# Antibody Fv swaps against a Blastopirellula RelE/ParE toxin

The target was a RelE/ParE family toxin from a type II toxin-antitoxin system of Blastopirellula. The site was a mostly helical surface, bordered by strand and loop residues.

Target sequence: MSRLRYSADAKTDLTNIAAHIAGDEPIAARRWLSKLREKCRFIASQPDIGDVREELGSDIRATALGRYVIYFRHRASGVEIVRILPGDCDPMYQQL

Starting antibody Fv: VH: EVQLVESGGGLIQPGGSLRLSCAASGLTVSKDSMHWVRQAPGKGLEWVSVLIIYGKTFYADSVKGRFTISRNNSKNTLYLQMNSLRAEDTAIYYCARLKKVGFDSWGQGTLVTVSS VL: DIQMTQSPSSVSASVGDRVTITCRASQGIDDLLAWYQQKPGKAPQLLIYAADELESGVPPRFSGSGSGTDFTLTITSLQPEDFASYYCQQSYFIAPLTFGGGTKVEIK

Here is the predicted structure of the unmutated complex.
């Protein structure tokens, strides 16, 4: 199983999404974080899954989790989660 | 190059109001988590408020109900409306962007003095 | 709320000394911790993010370590420009976000 890490930007993305969801439904925020962790572990086990997004950078791939998109890439030691953004967000305007 | 420039500080009596502005360049205030952080004279840093990228606002208990964070996207400017000011609100107020698990951009601050 | 306990509150040191500053969180925060340097009359500046990542332009004599509840900022071979106040900050909860009480590093 490939190692999984989160970029510092992805960690901030997570805390912002959690605050957003918890502002309306605190239990939903905990459930979303659990689903996210499960999805990221799956990505680490099968890092070739997802759509290639070469326009966003070398080795960038993307896959969805609900209304959010997880952007990741291969590293020598495993998979790095690069960003987690809303599905209606244009990633070209975010610095990946 | 990111720049954050605060303005609107000054001397005010208790119970008064002030509006602080934070003009941004090199970043877009609607696309980052934007915060106000204050520092009383000779004291440490205290978080005040955040406007997260999803539009929700949150406040420290010490200012909740008195302060309102907002932004104007066309002017790329963050605001802090401060009402019912108290002596303990005396501080330098910084705006700052939270990114990569840290405040990587800070303004130089604007001084608010609340005194009789 | 997560309380950050920073120690010592001040330290006197000479140029060339090794200085260690600690920060303890009231609950686990993973590696969601940052360190700042603040010189008198200036805004804070980010030194370390995500517990152990050096911000661009920060000299390699600065290092961070720790995870969970116990974190350390180390300055090896203290330089004249390093006399400043240092703060840790957690972002595990960003509302409220909290800082340590600060450590003033003074010239002996």

Numbering is sequential along each chain and follows no antibody scheme. All structures, and all judgments of whether a swap helped, hurt or preserved binding, were computed rather than measured. Each trial modified the incumbent, the best design up to that point, and only swaps that beat it were kept.

## Heavy-chain K100→Q

Heavy-chain K100, in CDR-H3, rested against target A8 and made a backbone hydrogen bond to T12. The bottom line on glutamine was far poorer predicted binding. The variant could not be placed reliably on the target. Lysine's charge or shape may have mattered beside the acidic target D9.

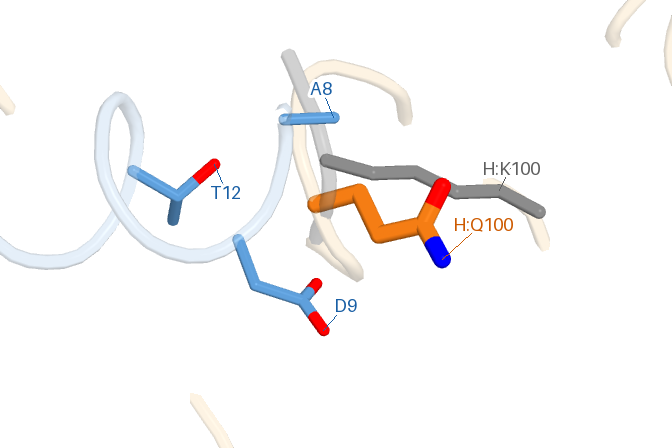
Heavy-chain K100→Q, with the old side chain gray, the new one orange, and target A8, D9 and T12 blue. Only one of the repeated predictions is pictured each time, with dashes for its possible hydrogen bonds; the text counts only contacts that most of the models share.

## Heavy-chain I52→L

Heavy-chain I52, in CDR-H2, lay against target A19 and H20. In silico, leucine lowered affinity sharply. No dependable binding arrangement emerged. Because the two residues are similarly sized and hydrophobic, the position of the branch probably mattered.

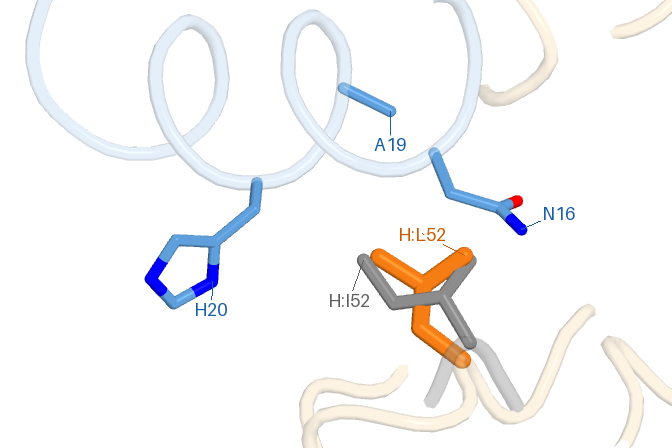
Heavy-chain I52→L beside target N16, A19 and H20.

## Heavy-chain F58→W

Heavy-chain F58, also in CDR-H2, touched target A19. Tryptophan here was expected to weaken binding greatly. The resulting complex was uncertain, perhaps because the double ring needed more room than the helix surface allowed.

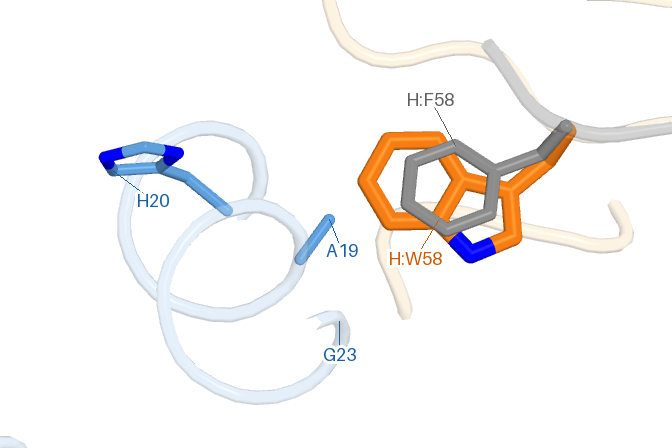
Heavy-chain F58→W overlaid on the incumbent's pose, with target A19, H20 and G23.

## Light-chain S91→K

Light-chain S91, in CDR-L3, only grazed target T15. The verdict on lysine was much poorer predicted binding. It gave no trustworthy pose, suggesting that a long, charged side chain could not be accommodated in place of the small serine.

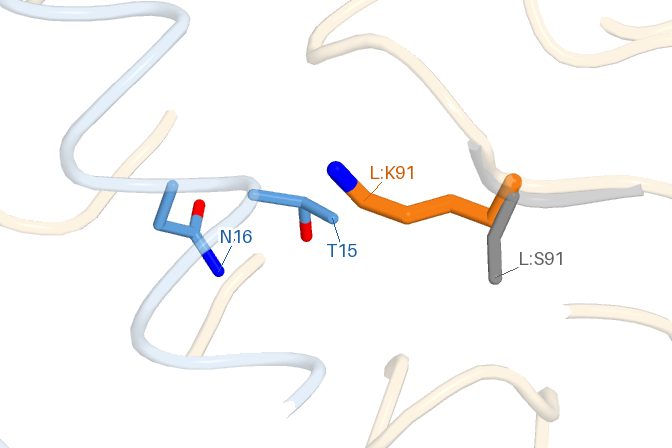
Light-chain S91→K overlaid on the incumbent's pose, with target T15 and N16.

## Heavy-chain V101→F

Heavy-chain V101, in CDR-H3, nestled against target A8 and K11 and made a backbone hydrogen bond to T12. With phenylalanine, computed affinity fell steeply. The Fv had no clear placement, plausibly because the ring crowded a loop lying close to the helix.

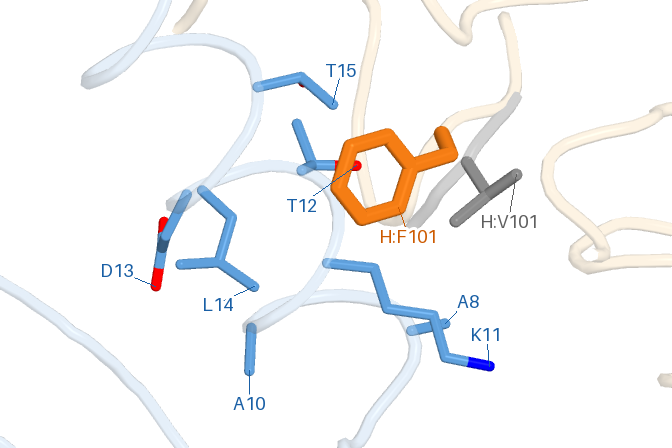
Heavy-chain V101→F overlaid on the incumbent's pose, with target residues including A8, K11, T12 and T15.

## Heavy-chain V101→E

The same valine, against target A8 and K11, was next swapped for glutamate. This was expected to lower affinity greatly. Despite the nearby positive charge of K11, no convincing complex emerged. Both swaps were consistent with a space suited to a compact, nonpolar side chain.

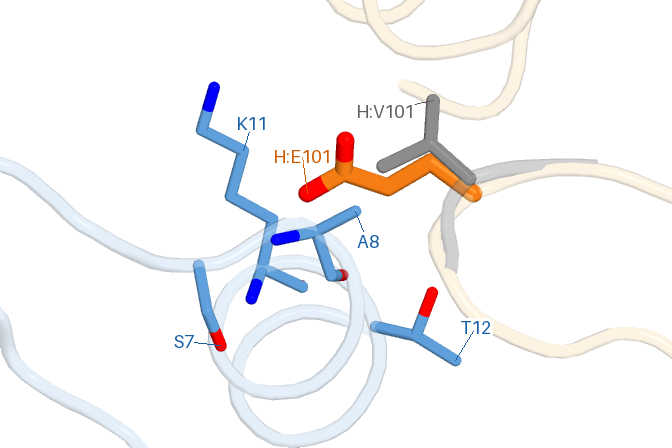
Heavy-chain V101→E overlaid on the incumbent's pose, with target S7, A8, K11 and T12.

## Light-chain I94→S

Light-chain I94, in CDR-L3, leaned on target T15, N16 and A19. Serine left predicted binding about the same, and the starting design remained the incumbent.

The serine hydrogen-bonded to the backbone of target T15 and N16 and to the N16 side chain, while heavy-chain I52 lost contact with target A19. The new polar bonds may have roughly repaid the lost packing.

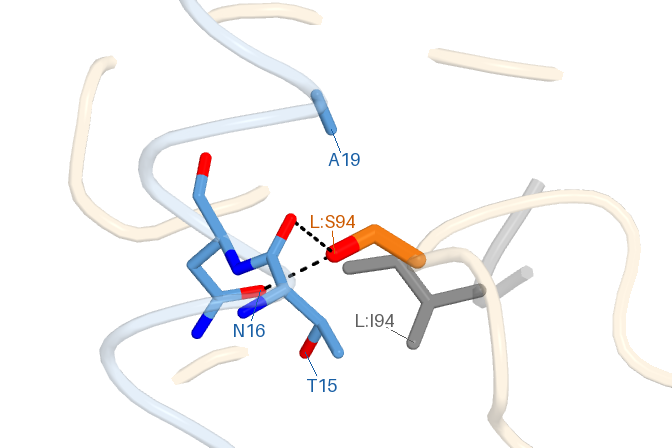
Light-chain I94→S beside target T15, N16 and A19.

## Heavy-chain S33→F

Heavy-chain S33, in CDR-H1, made only glancing contact with target N16. Phenylalanine cut modelled affinity severely. The Fv found no reliable placement, possibly because the gap beside the helix was too narrow for a ring.

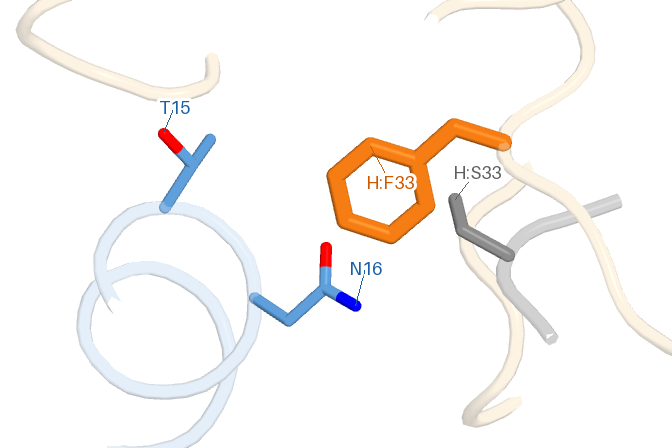
Heavy-chain S33→F beside target T15 and N16.

## Heavy-chain Y54→N

Heavy-chain Y54, in CDR-H2, sat between target helix residues N16, I17 and H20 and strand residues Y68 and P86. Asparagine was expected to cost a great deal of affinity. The pose became uncertain, probably because a short amide could not fill the space the ring had occupied.

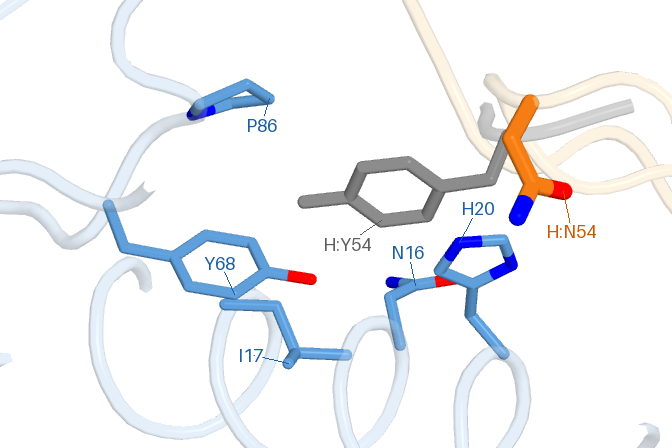
Heavy-chain Y54→N overlaid on the incumbent's pose, with target N16, I17, H20, Y68 and P86.

## Light-chain I94→V

Valine shortened light-chain I94, which touched target T15, N16 and A19, by one carbon. The result was improved predicted binding, and this variant became the incumbent.

Valine only brushed those three residues, but contacts changed elsewhere. Heavy-chain K31 gained a backbone hydrogen bond to target Q94, heavy-chain K64 a salt bridge to target D24, and light-chain Q27 a hydrogen bond to target R30. Heavy-chain K56 lost its bond to the target H20 side chain and its salt bridge to D24, and heavy-chain K100 lost its backbone bond to target T12. The smaller, still nonpolar residue may have let the whole Fv settle more favorably.

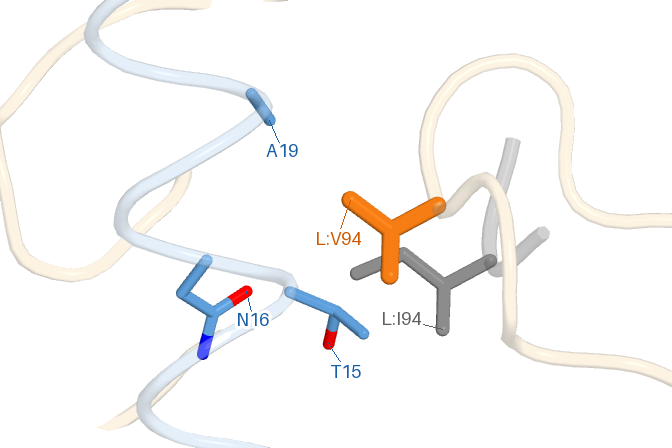
Light-chain I94→V beside target T15, N16 and A19.

## Light-chain Y92→F

Light-chain Y92, in CDR-L3, hydrogen-bonded to target R30 and lay against R30 and L33. In silico, removing its hydroxyl lowered affinity.

Phenylalanine merely skimmed target T15. The heavy chain gained contacts with target D9, N16 and Y93, but lost some with A19 and G23, along with its salt bridge to D24. The hydroxyl had likely anchored the ring against the helix carrying target R30.

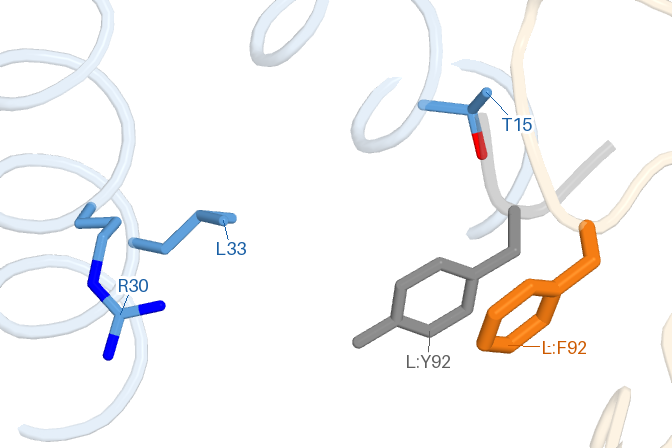
Light-chain Y92→F beside target T15, R30 and L33.

## Heavy-chain K100→R

In the incumbent, heavy-chain K100 touched target A8 and made a backbone hydrogen bond to D9. Arginine was expected to reduce affinity.

It rested on target A8 and D9 without that bond. Heavy-chain K56 replaced K64 as the partner of target D24, heavy-chain I52 left target A19, and light-chain Q27 lost its bond to target R30. Positive charge alone apparently did not suffice, and lysine's slimmer tip may have fitted better.

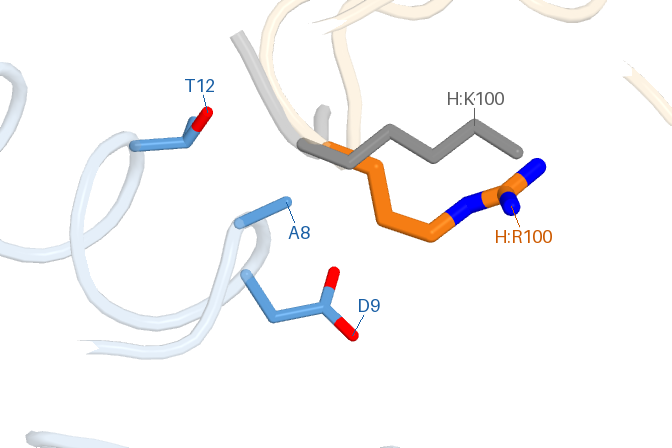
Heavy-chain K100→R beside target A8, D9 and T12.

## Heavy-chain Y54→W

Tryptophan enlarged the ring at heavy-chain Y54, which contacted target N16, I17, H20, Y68 and P86. The outcome was poorer predicted binding.

The new ring kept the same neighbors. Heavy-chain K100 regained its backbone bond to target T12, while heavy-chain I52 lost target A19. These contacts did not clearly explain the decline.

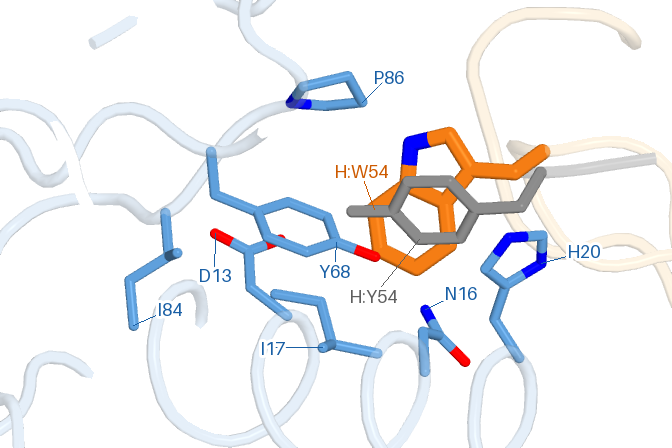
Heavy-chain Y54→W among target residues including N16, I17, H20, Y68 and P86.

## Light-chain A95→L

Light-chain A95, in CDR-L3, just reached target D24. With leucine, computed affinity dropped sharply. No credible complex formed, perhaps because the bulkier, greasy side chain crowded the acidic loop.

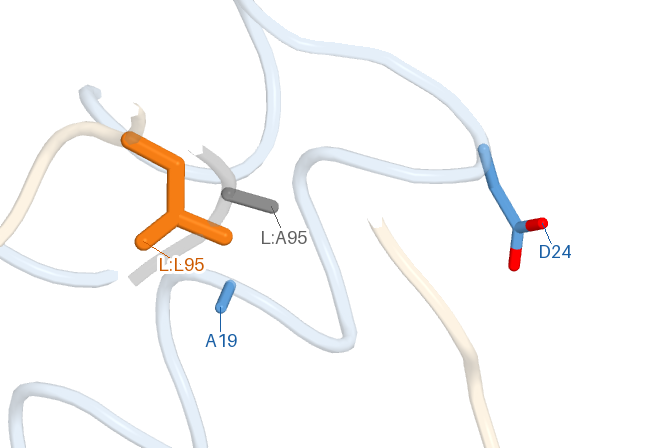
Light-chain A95→L beside target A19 and D24.

## Light-chain P96→R

Light-chain P96, in CDR-L3, had no consistent contact with the target. Arginine was expected to raise affinity, and it joined light-chain I94→V in the incumbent.

The arginine pressed against target D24 and formed a salt bridge with it. Light-chain A95 also closed in on target D24, and light-chain D31 on target K11. The long, positive side chain probably helped by reaching a carboxylate that proline could not.

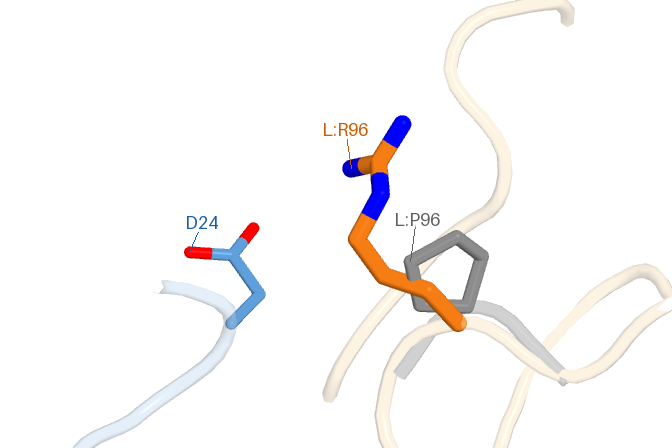
Light-chain P96→R beside target D24.

## Heavy-chain F58→Q

Heavy-chain F58 now covered target A19, G23 and D24. The bottom line on glutamine was far poorer predicted binding.

Glutamine retained only target D24. Heavy-chain I52 and K56 lost their packing against target H20, and heavy-chain Y54 lost target Y68. Together with the tryptophan trial, this suggested that a single nonpolar ring helped seat CDR-H2.

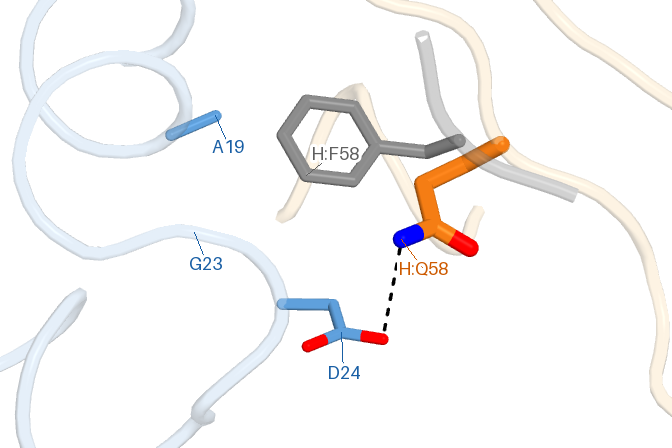
Heavy-chain F58→Q beside target A19, G23 and D24.

## The resulting design

The best design carried light-chain I94→V/P96→R. Its predicted binding was far better than that of the starting Fv, and its interface was modelled with confidence.

Final antibody Fv: VH: EVQLVESGGGLIQPGGSLRLSCAASGLTVSKDSMHWVRQAPGKGLEWVSVLIIYGKTFYADSVKGRFTISRNNSKNTLYLQMNSLRAEDTAIYYCARLKKVGFDSWGQGTLVTVSS VL: DIQMTQSPSSVSASVGDRVTITCRASQGIDDLLAWYQQKPGKAPQLLIYAADELESGVPPRFSGSGSGTDFTLTITSLQPEDFASYYCQQSYFVARLTFGGGTKVEIK

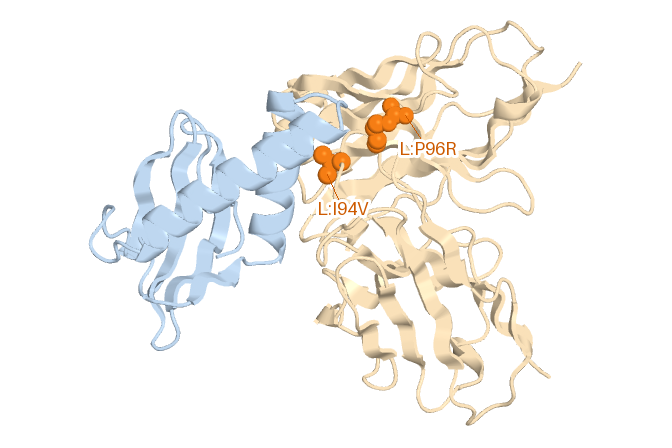
The final complex, with the target pale blue, the Fv pale orange, and light-chain I94→V/P96→R as orange spheres.

## What this target wants from a binder

The predictions favored a close fit along the target helix from A8 to H20. At one end, that meant lysine at heavy-chain 100 and compact, nonpolar valine at 101. At the other, it meant isoleucine at heavy-chain 52 and single aromatic rings at 54 and 58. Even conservative swaps weakened modelled binding there.

On the light chain, the predictions favored tyrosine at 92 to hydrogen-bond with target R30, valine at 94 near target T15, and arginine at 96 to pair with target D24. They disfavored the larger side chains tried at heavy-chain S33 and light-chain S91 and A95, where faint contact apparently did not mean spare room.